Talking through a nanobody against an archaeal 4-vinyl reductase domain, one variant at a time

The target is a 4-vinyl reductase (4VR) domain-containing protein from Archaea, and the binder is a nanobody.

Target sequence: MSLTLSEERSCLYASGDILGKEMAKKLNKVKNVEDFLSEILSKGKDLLSFEYEMTGENEAYIVIKKSIFWEIVDKTSIYKIKKAGCTSERLFLETALRDFFPRAMVLKSGCRAEGDDRCRLKLYLEKID

Starting nanobody: QVQLQESGGGLVQAGGSLRLSCAVSGSVRNIISMDWYRQAPGKQRELVASLEVLESPNYADSVKGRFTITRDNAKNTVYLQMNSLKPEDTAVYYCHARLRLVSNYYDDEDYWGQGTQVTVSS

Co-folded model of the target and the binder:
Amino acid sequence: MSLTLSEERSCLYASGDILGKEMAKKLNKVKNVEDFLSEILSKGKDLLSFEYEMTGENEAYIVIKKSIFWEIVDKTSIYKIKKAGCTSERLFLETALRDFFPRAMVLKSGCRAEGDDRCRLKLYLEKID
Amino acid sequence: QVQLQESGGGLVQAGGSLRLSCAVSGSVRNIISMDWYRQAPGKQRELVASLEVLESPNYADSVKGRFTITRDNAKNTVYLQMNSLKPEDTAVYYCHARLRLVSNYYDDEDYWGQGTQVTVSS
């Protein structure tokens, strides 16, 4: 293996960004957060599968079920890049959502790399004063 | 460069009140959480109050009903209003923030203040 740990993490982060941008091009008529999540579950199921609960009009709680980012992390056996699995999921969703709502935020609220059973995310549109 | 600047500590008699402030400066894109910890002599640092985006404030049992954490988003400042102070509240109080920086949106970063002393005399 010729890549350093820092380079491997950077590649996984970049894949989250790139896939998020490409996913956004495939989504249609996203008017709000719930439309976005429904579109991802329909058109992005091979990349990311999740359950969600709306906690406000444009706020959601997400529990990740399947993730290509974690399939990569699980196969590498490099424990120090495990945090990149959750970060890449966050970047994928945030980058895709920001194509429609530039003030969108996706936050980690639970992480498999930190001992949780699943990655959990919060997703919301930040209000502008 | 990001800095957390604490203020408002001091000496107060039991039953009195203090308000701590923690201001965040630097190129910060978002403040994800702001928390107060305290460390008394001979004890481990403990969480006192926490304010995370989208969540209700959370408090240690020992301060519930007496302390209130609030945030002024326009000033990037968090406050800890401490009422009905007891000698047992004597400690160094530390501000902690989890921040998303303009320069690094891949990972959120943790920052600590240098601490402010609170002394409650009987």
């Amino acid at each position: 293996m010729s890549l350093t740990l820092s380079e491997e993490r950077s590649c996984l982060y970049a894949s989250g960004d790139i896939l998020g941008k490409e996913m956004a091009k495939k989504l249609n008529k996203v008017k709000n957060v719930e439309d976005f999540l429904s579109e991802i579950l329909s058109k992005g199921k091979d990349l990311l599968s999740f359950e969600y609960e709306m906690t406000g009009e444009n706020e959601a709680y997400i529990v990740i079920k399947k993730s290509i980012f974690w399939e990569i992390v699980d196969k590498t056996s490099i424990y120090k890049i495990k945090k990149a699995g959750c970060t890449s999921e966050r970047l994928f969703l945030e980058t895709a959502l920001r194509d429609f709502f530039p003030r969108a935020m996706v936050l980690k609220s639970g992480c498999r790399a930190e001992g949780d059973d699943r990655c959990r995310l919060k997703l919301y549109l930040e209000k502008i004063d | 460069q990001v800095q957390l600047q604490e203020s408002g500590g001091g000496l107060v008699q039991a039953g009195g009140s203090l308000r701590l402030s923690c201001a965040v400066s630097g190129s910060v894109r978002n403040i994800i959480s702001m928390d107060w910890y305290r460390q008394a002599p001979g004890k481990q640092r403990e969480l006192v109050a926490s304010l995370e985006v989208l969540e209700s404030p959370n408090y240690a049992d020992s301060v519930k009903g007496r302390f209130t954490i609030t945030r002024d988003n326009a000033k990037n400042t968090v406050y800890l209003q401490m009422n009905s102070l007891k000698p047992e509240d004597t400690a160094v109080y530390y501000c902690h923030a989890r921040l998303r920086l303009v320069s690094n949106y891949y990972d959120d970063e943790d920052y600590w203040g240098q601490g402010t002393q609170v002394t409650v005399s009987s």

Every structure and every change in binding here comes from a computational model judging predicted interfaces; nothing was measured.

Mutant R29Y, N30L and E55D; the predicted target binding diminished. Binder numbers simply count along the chain, so positions 29 and 30 sit in the first binding loop, CDR1, and 55 in the second, CDR2. In the starting design, the binder's Arg29 lay near the target's Arg98, two positive charges close together. Asn30 rested against the target's Met105 and hydrogen-bonded to its Glu126, while Glu55 formed a salt bridge with the target's Lys122. With all three substitutions in, the model could not settle on a binding pose, so there were no new contacts to read. One possible factor is that aspartate, though still negative, is shorter than glutamate and may reach Lys122 less well. The three changes came together, so none can be blamed alone. The starting design remained the working design.

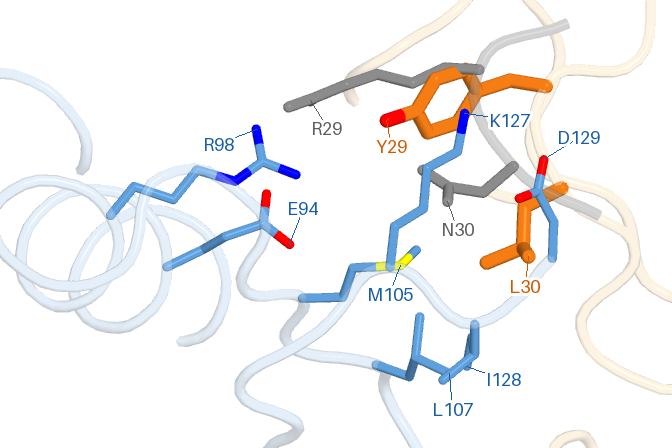
Close-up of N30L and R29Y, with the old side chains in gray, the new ones in orange and the target's Glu94, Arg98, Met105, Leu107, Lys127, Ile128 and Asp129 in blue. In every panel, a dashed line is a polar contact in that particular model; some don't hold up in repeat predictions, and the text doesn't count them.

The next variant paired N30F with E55Y, again in CDR1 and CDR2. What the pair did to predicted binding was weaken it, and by a large margin. The side chains being replaced were the same asparagine, touching Met105 and Glu126, and the same glutamate, paired with Lys122. Again no dependable pose came out. Tyrosine carries no negative charge, so it could not have kept the salt bridge to Lys122, and that may be part of the loss. Phe30 came along with it, so the two effects stay tangled. Neither substitution was kept.

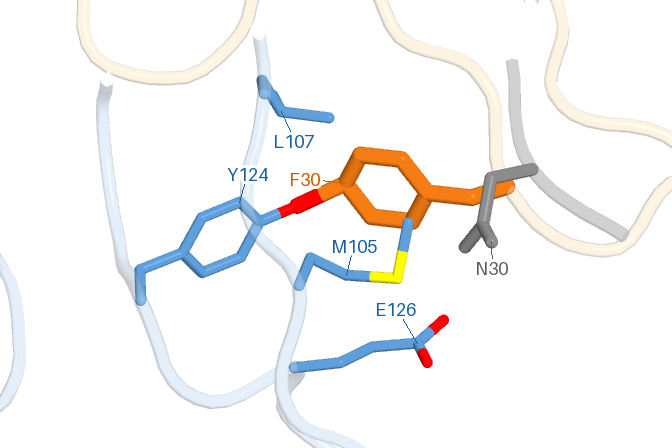
Close-up of N30F, with the target's Met105, Leu107, Tyr124 and Glu126.

Then came R29K, V53L and E55L together. It seems that this variant bound the target far less strongly than the working design, by the model's prediction. Lysine at 29 kept the positive charge that sat near Arg98. In CDR2, the binder's Val53 had been packing against the target's Tyr124, and leucine there is a somewhat larger greasy side chain. Leu55, however, has no charge to offer Lys122, which is a plausible contributor. The predicted pose was too uncertain to show where the new side chains went, and the three effects could not be separated. The working design stayed as it was.

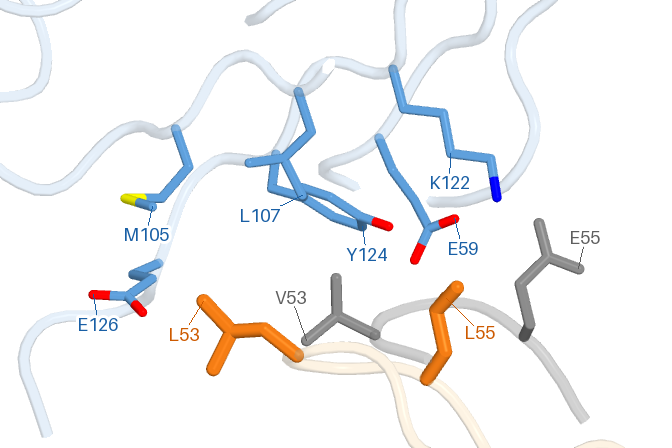
Close-up of V53L and E55L, with the target's Glu59, Met105, Leu107, Lys122, Tyr124 and Glu126.

The following variant carried N30G, I32V and V53A, three substitutions that each made a side chain smaller. Owing to them, the modelled complex strengthened. Gly30 gave up the hydrogen bond to Glu126 and kept only a slight contact with Met105. Val32, in CDR1, still packed against the target's Leu107, as Ile32 had, and Ala53 still rested on Tyr124. So the predicted gain came without any new contact at these positions, and the contacts alone do not explain it. Perhaps less bulk let the loops settle more easily, but that is a guess, and the credit belongs to the trio. All three were carried forward into a new working design.

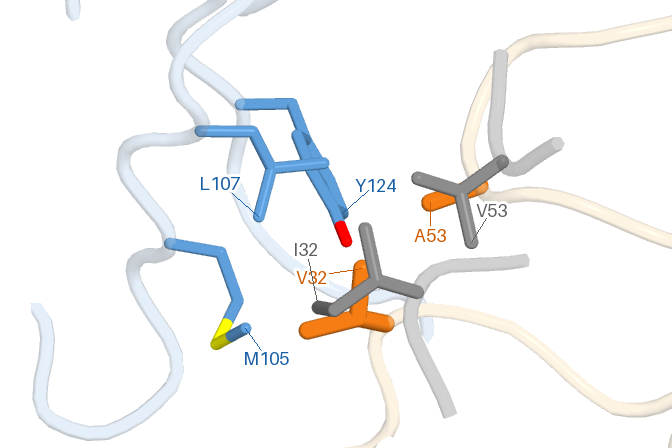
Close-up of V53A and I32V, with the target's Met105, Leu107 and Tyr124.

Scored R100M, alone. Predicted verdict: a large loss. Arg100 sits in CDR3, the third binding loop, and it was busy. It formed a salt bridge with the target's Glu94, its side chain hydrogen-bonded to the backbone of Val106, and it packed on Met105 and Arg90, even with Arg90's like charge nearby. Methionine is long and flexible too, but it is uncharged and cannot make that salt bridge. With it in place, the model no longer found a pose it could trust. Because this was a single substitution, the predicted loss can be laid at this position. Arg100 stayed.

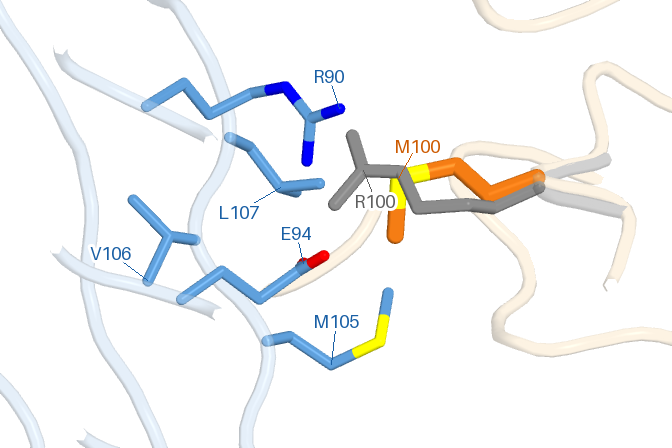
Close-up of R100M, with the target's Arg90, Glu94, Met105, Val106 and Leu107.

Next, R29E was combined with L54Y. Together they rendered the binder much less sticky toward the target, as predicted. Glutamate at 29 reversed the charge facing Arg98, which on paper might have looked attractive. Leu54, in CDR2, had been packing on the target's Glu59, Lys122 and Tyr124, and tyrosine is bulkier and more polar than leucine. A poor fit at 54 is one possible reason, but no reliable pose emerged to test it, and the pair cannot be split. Both original residues were kept.

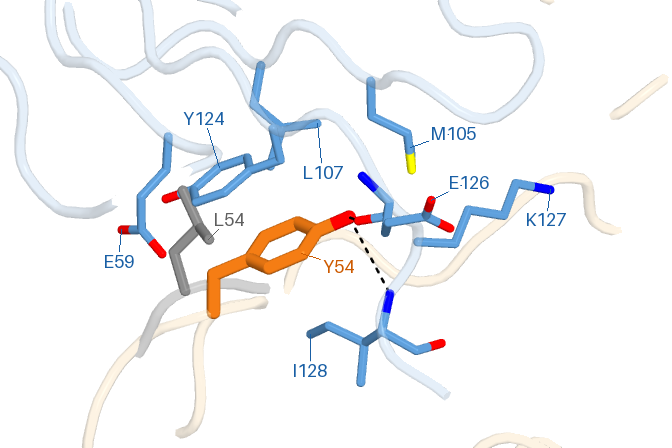
Close-up of L54Y, with the target's Glu59, Met105, Leu107, Tyr124, Glu126, Lys127 and Ile128.

Mutant V32T and D107L; the predicted target binding diminished sharply. Val32 had been packing on the target's Leu107. The binder's own position 107, in CDR3, held an aspartate that only grazed the target's Tyr13 and Arg90. The model gave no trustworthy pose for the variant. Threonine puts a polar hydroxyl where a purely greasy side chain had faced a leucine, which may have hurt, but this variant alone could not say which substitution mattered. Neither went forward.

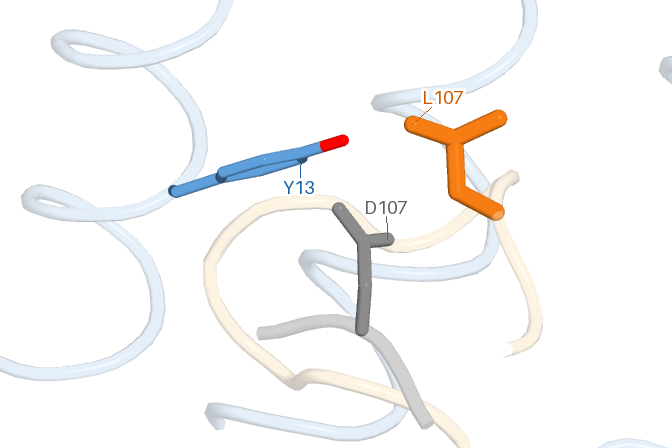
Close-up of D107L, with the variant laid onto the earlier design's pose and the target's Tyr13 drawn.

Now a single change in CDR3, Y106K. What it did to predicted binding was weaken it. Tyr106 had packed on the target's Tyr13 and Leu91, while its backbone hydrogen-bonded to Arg90. Lys106 still packed on Tyr13, but the contact with Leu91 and the backbone hydrogen bond both disappeared. Swapping an aromatic ring for a flexible, charged chain probably suits a greasy neighbor like Leu91 less well. Tyr106 was retained.

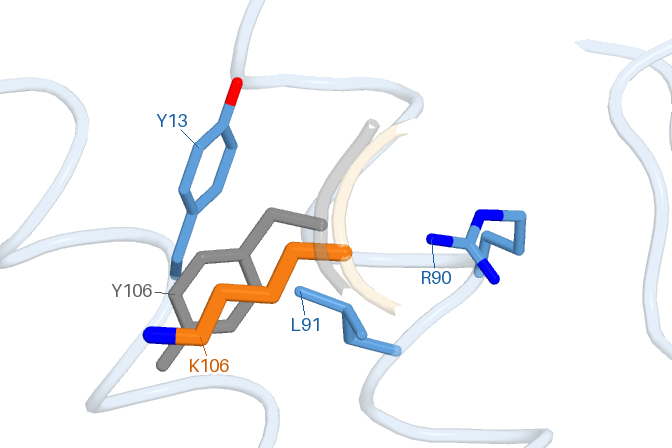
Close-up of Y106K, with the target's Tyr13, Arg90 and Leu91.

The same position was then given phenylalanine, Y106F. It seems that this variant bound the target about as strongly as the working design, again by prediction. Phe106 kept everything listed for the tyrosine: the packing on Tyr13 and Leu91 and the backbone hydrogen bond to Arg90. The two side chains differ only by a hydroxyl, and at this stage that hydroxyl had no contact of its own with the target, so a near tie makes sense. With no gain to bank, the working design kept its tyrosine.

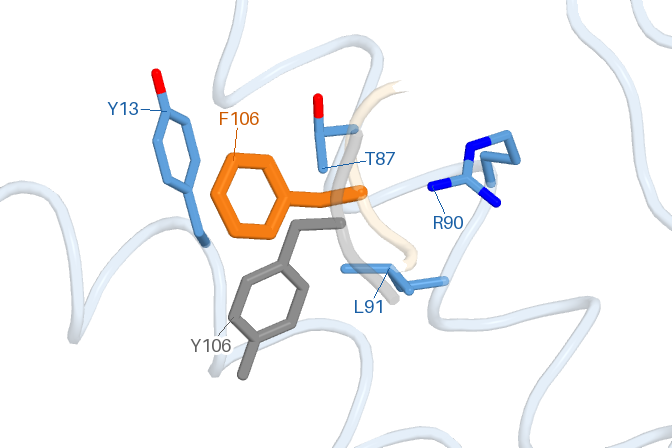
Close-up of Y106F, with the target's Tyr13, Thr87, Arg90 and Leu91.

Position 106 was visited once more, with Y106D. Owing to this substitution, the modelled complex weakened. That is instructive, because Asp106 picked up contacts: a salt bridge with the target's Arg9 and a hydrogen bond to Tyr13, with the neighboring Tyr105 now packing on Tyr13 as well. What went missing was the packing on Leu91 and the backbone hydrogen bond to Arg90, the same two contacts lost with lysine. The likely lesson is that a new salt bridge did not make up for losing the ring and its neighbors. The tyrosine stayed again.

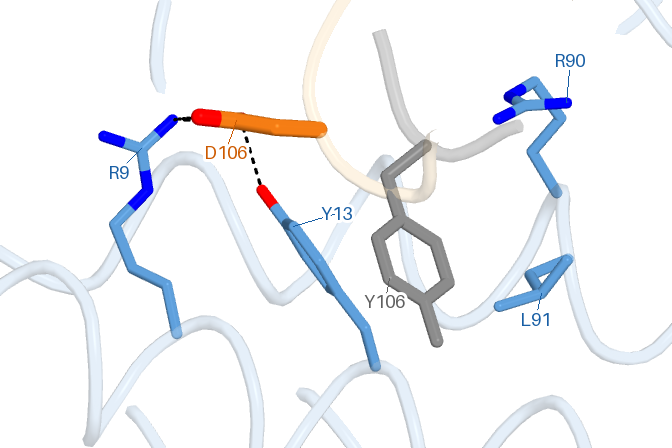
Close-up of Y106D, with the target's Arg9, Tyr13, Arg90 and Leu91.

Scored R29N, by itself. Predicted verdict: loss. Asparagine is shorter and uncharged, so it removed the like-charge encounter with Arg98, and one might have expected relief. It made only faint contact with Arg98 and Met105. The contacts listed for Arg29 do not show what was lost, so the reason stays open. Arg29 remained in the working design.

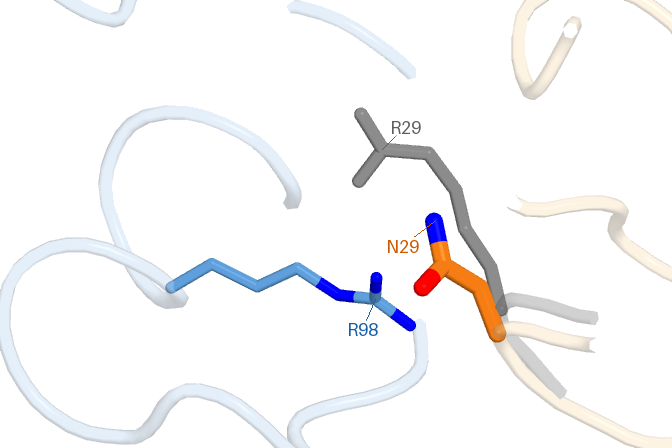
Close-up of R29N, with the target's Arg98.

D107L then returned, this time without V32T. On its own, it rendered the binder stickier toward the target in the model. Where Asp107 had merely grazed Tyr13 and Arg90, Leu107 packed on Tyr13, and a greasy side chain plausibly suits that aromatic neighbor better than a charged one. Next door, Tyr106 gained packing on the target's Ala14 and Asp17 and a hydrogen bond to Asp17. This also recasts the earlier pair: D107L was not harmful here, so suspicion shifts to V32T, or to the two in combination. Leu107 was carried forward.

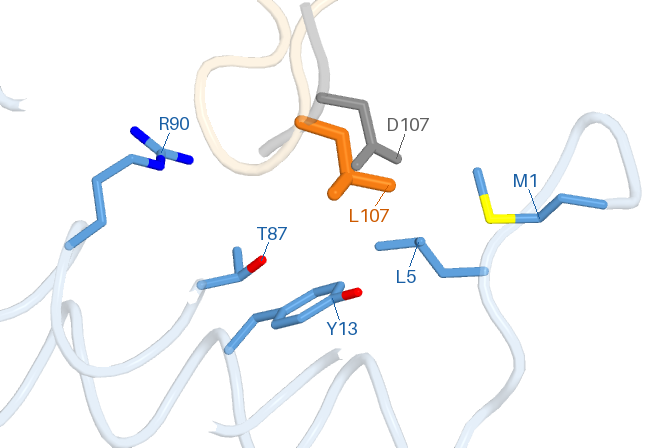
Close-up of D107L, with the target's Met1, Leu5, Tyr13, Thr87 and Arg90.

Mutant V28I and S56P; the predicted target binding was enhanced. Position 28 is in CDR1 and 56 in CDR2, and neither residue had a steady contact with the target, before or after. The contacts therefore do not explain the gain. Proline does stiffen a backbone, so an effect on loop shape is possible, but nothing here demonstrates it, and the two changes were not separated. Both joined the working design.

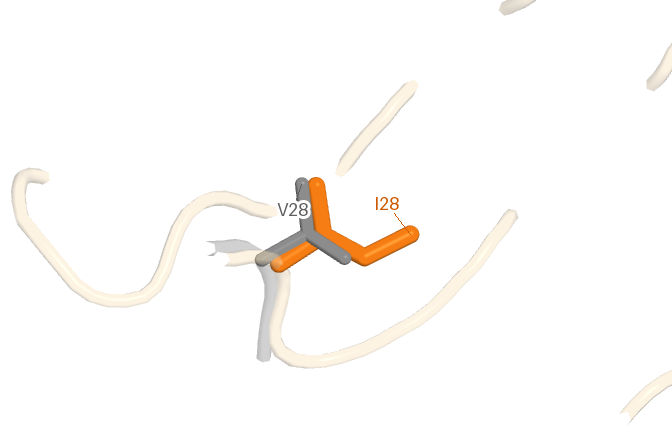
Close-up of V28I, with no target residue near enough to be drawn.

The next variant changed two CDR3 residues, R100E and Y105W. What this did to predicted binding was weaken it severely. Arg100 still held its salt bridge with Glu94 and its hydrogen bond to the backbone of Val106. Tyr105 hydrogen-bonded to Asp17, packed on Asp17 and Leu91, and made a backbone hydrogen bond to Arg90. No credible pose was found for the variant. Glutamate at 100 would bring a negative charge toward Glu94, where repulsion is a reasonable suspicion. Trp105's share is unknown. Both old residues stayed.

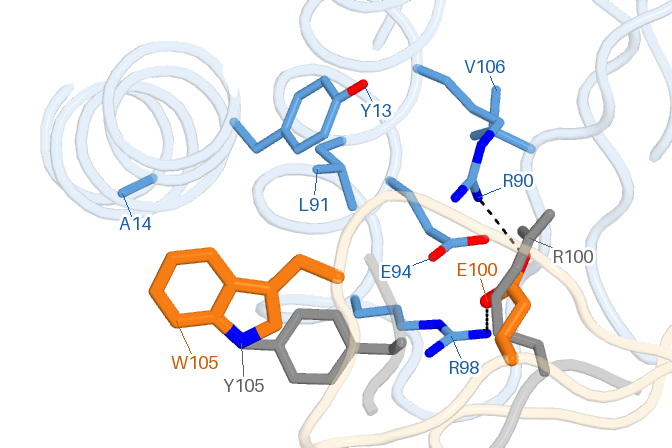
Close-up of Y105W and R100E, with the target's Tyr13, Ala14, Arg90, Leu91, Glu94, Arg98 and Val106.

Three substitutions followed: A53P, L54I and Y105V. It seems that this variant bound the target far less strongly than the working design, as the model saw it, even though many contacts survived. Pro53 packed on Leu107 and Tyr124 but lost Ala53's backbone hydrogen bond to Lys122. Ile54 packed on Thr55, Glu59, Tyr61, Lys122 and Tyr124, yet the backbone hydrogen bond to Tyr61 was gone. Val105 kept Leu91 and the backbone hydrogen bond to Arg90, but valine has no polar group with which to hold Asp17. Tyr106 also let go of Ala14 and Asp17, while Arg29 gained a backbone hydrogen bond to Arg98. The lost hydrogen bonds probably matter, though their shares cannot be divided. Nothing was adopted.

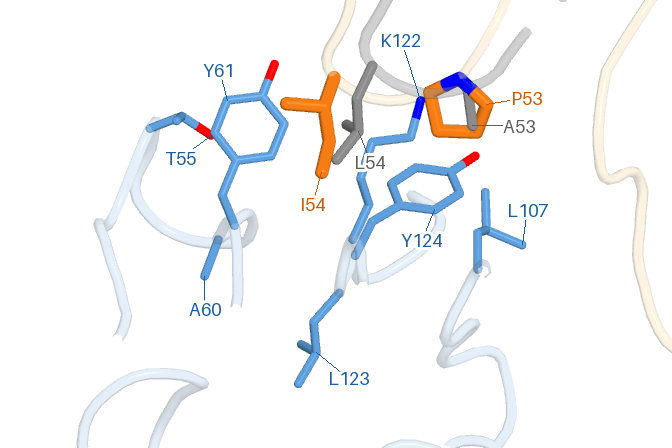
Close-up of L54I and A53P, with the target's Thr55, Ala60, Tyr61, Leu107, Lys122, Leu123 and Tyr124.

Then I31W, V32F and L54Y went in together, all to aromatic residues. Owing to them, the modelled complex weakened greatly. Ile31 had only brushed Tyr124 and Glu126, Val32 packed on Leu107, and Leu54 packed on Glu59, Lys122 and Tyr124 with a backbone hydrogen bond to Tyr61. The model could not place the variant with confidence. Three bulkier side chains may simply have been too much for the space, but which one did most is unknown. The working design stood.

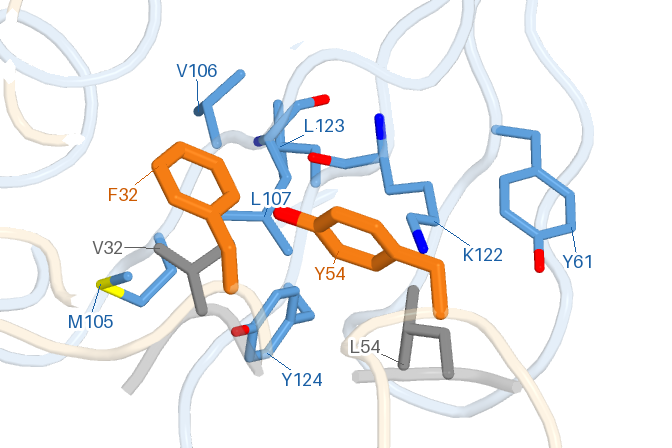
Close-up of L54Y and V32F, with the variant laid onto the earlier design's pose and the target's Tyr61, Met105, Val106, Leu107, Lys122, Leu123 and Tyr124 drawn.

That leaves the nanobody with V28I, N30G, I32V, V53A, S56P and D107L as the best of the series, predicted to bind far more strongly than the starting design.

Final nanobody: QVQLQESGGGLVQAGGSLRLSCAVSGSIRGIVSMDWYRQAPGKQRELVASLEALEPPNYADSVKGRFTITRDNAKNTVYLQMNSLKPEDTAVYYCHARLRLVSNYYLDEDYWGQGTQVTVSS

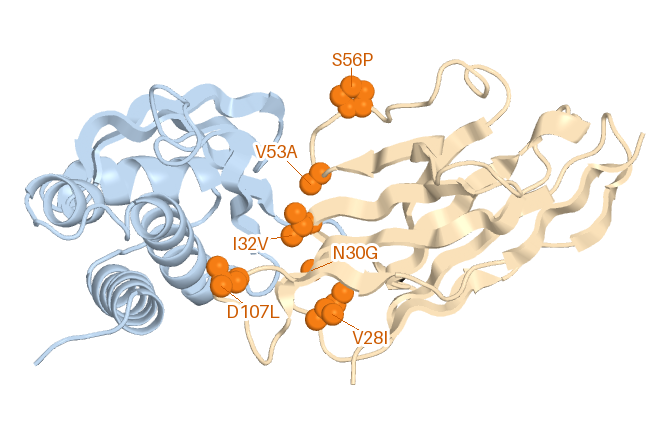
The whole final complex, with the target in pale blue, the binder in pale orange and the side chains that differ from the start as orange spheres.

So what does this target want from a binder, as far as the predictions go? In CDR3, they favor a long, positively charged arginine at 100, matched to the target's Glu94 and the backbone of Val106; methionine alone was costly there, and glutamate failed in company. At 106 they favor an aromatic ring against Tyr13 and Leu91, and avoid lysine and aspartate. Phenylalanine equaled tyrosine, but that was before Tyr106 gained its hydrogen bond to Asp17, so the tie might not hold now. At 107, a greasy leucine against Tyr13 was preferred to aspartate. Tyr105, which holds Asp17, looks worth keeping, though its replacements were only tried alongside other changes.

In CDR1, arginine at 29 is favored. Asparagine alone did worse, and the final model pairs Arg29 with Glu94, despite Arg98 nearby. Position 32 seems to want a modest greasy side chain against Leu107; threonine and phenylalanine appeared only in losing combinations. Glycine at 30 came in with a winning trio, while leucine and phenylalanine there sat in losing groups.

In CDR2, the predictions lean toward a small alanine at 53, leucine at 54 against Glu59, Lys122 and Tyr124, and glutamate at 55 for Lys122. Every alternative at 54 and 55 lost, but always in company, so that advice is softer. The changes at 28 and 56 helped as a pair without touching the target, a reminder that contacts do not tell the whole story. Above all, the predictions favor keeping the charged pairings with Glu94 and Lys122, keeping the greasy and aromatic contacts snug, and being wary of adding bulk to several loop positions at once.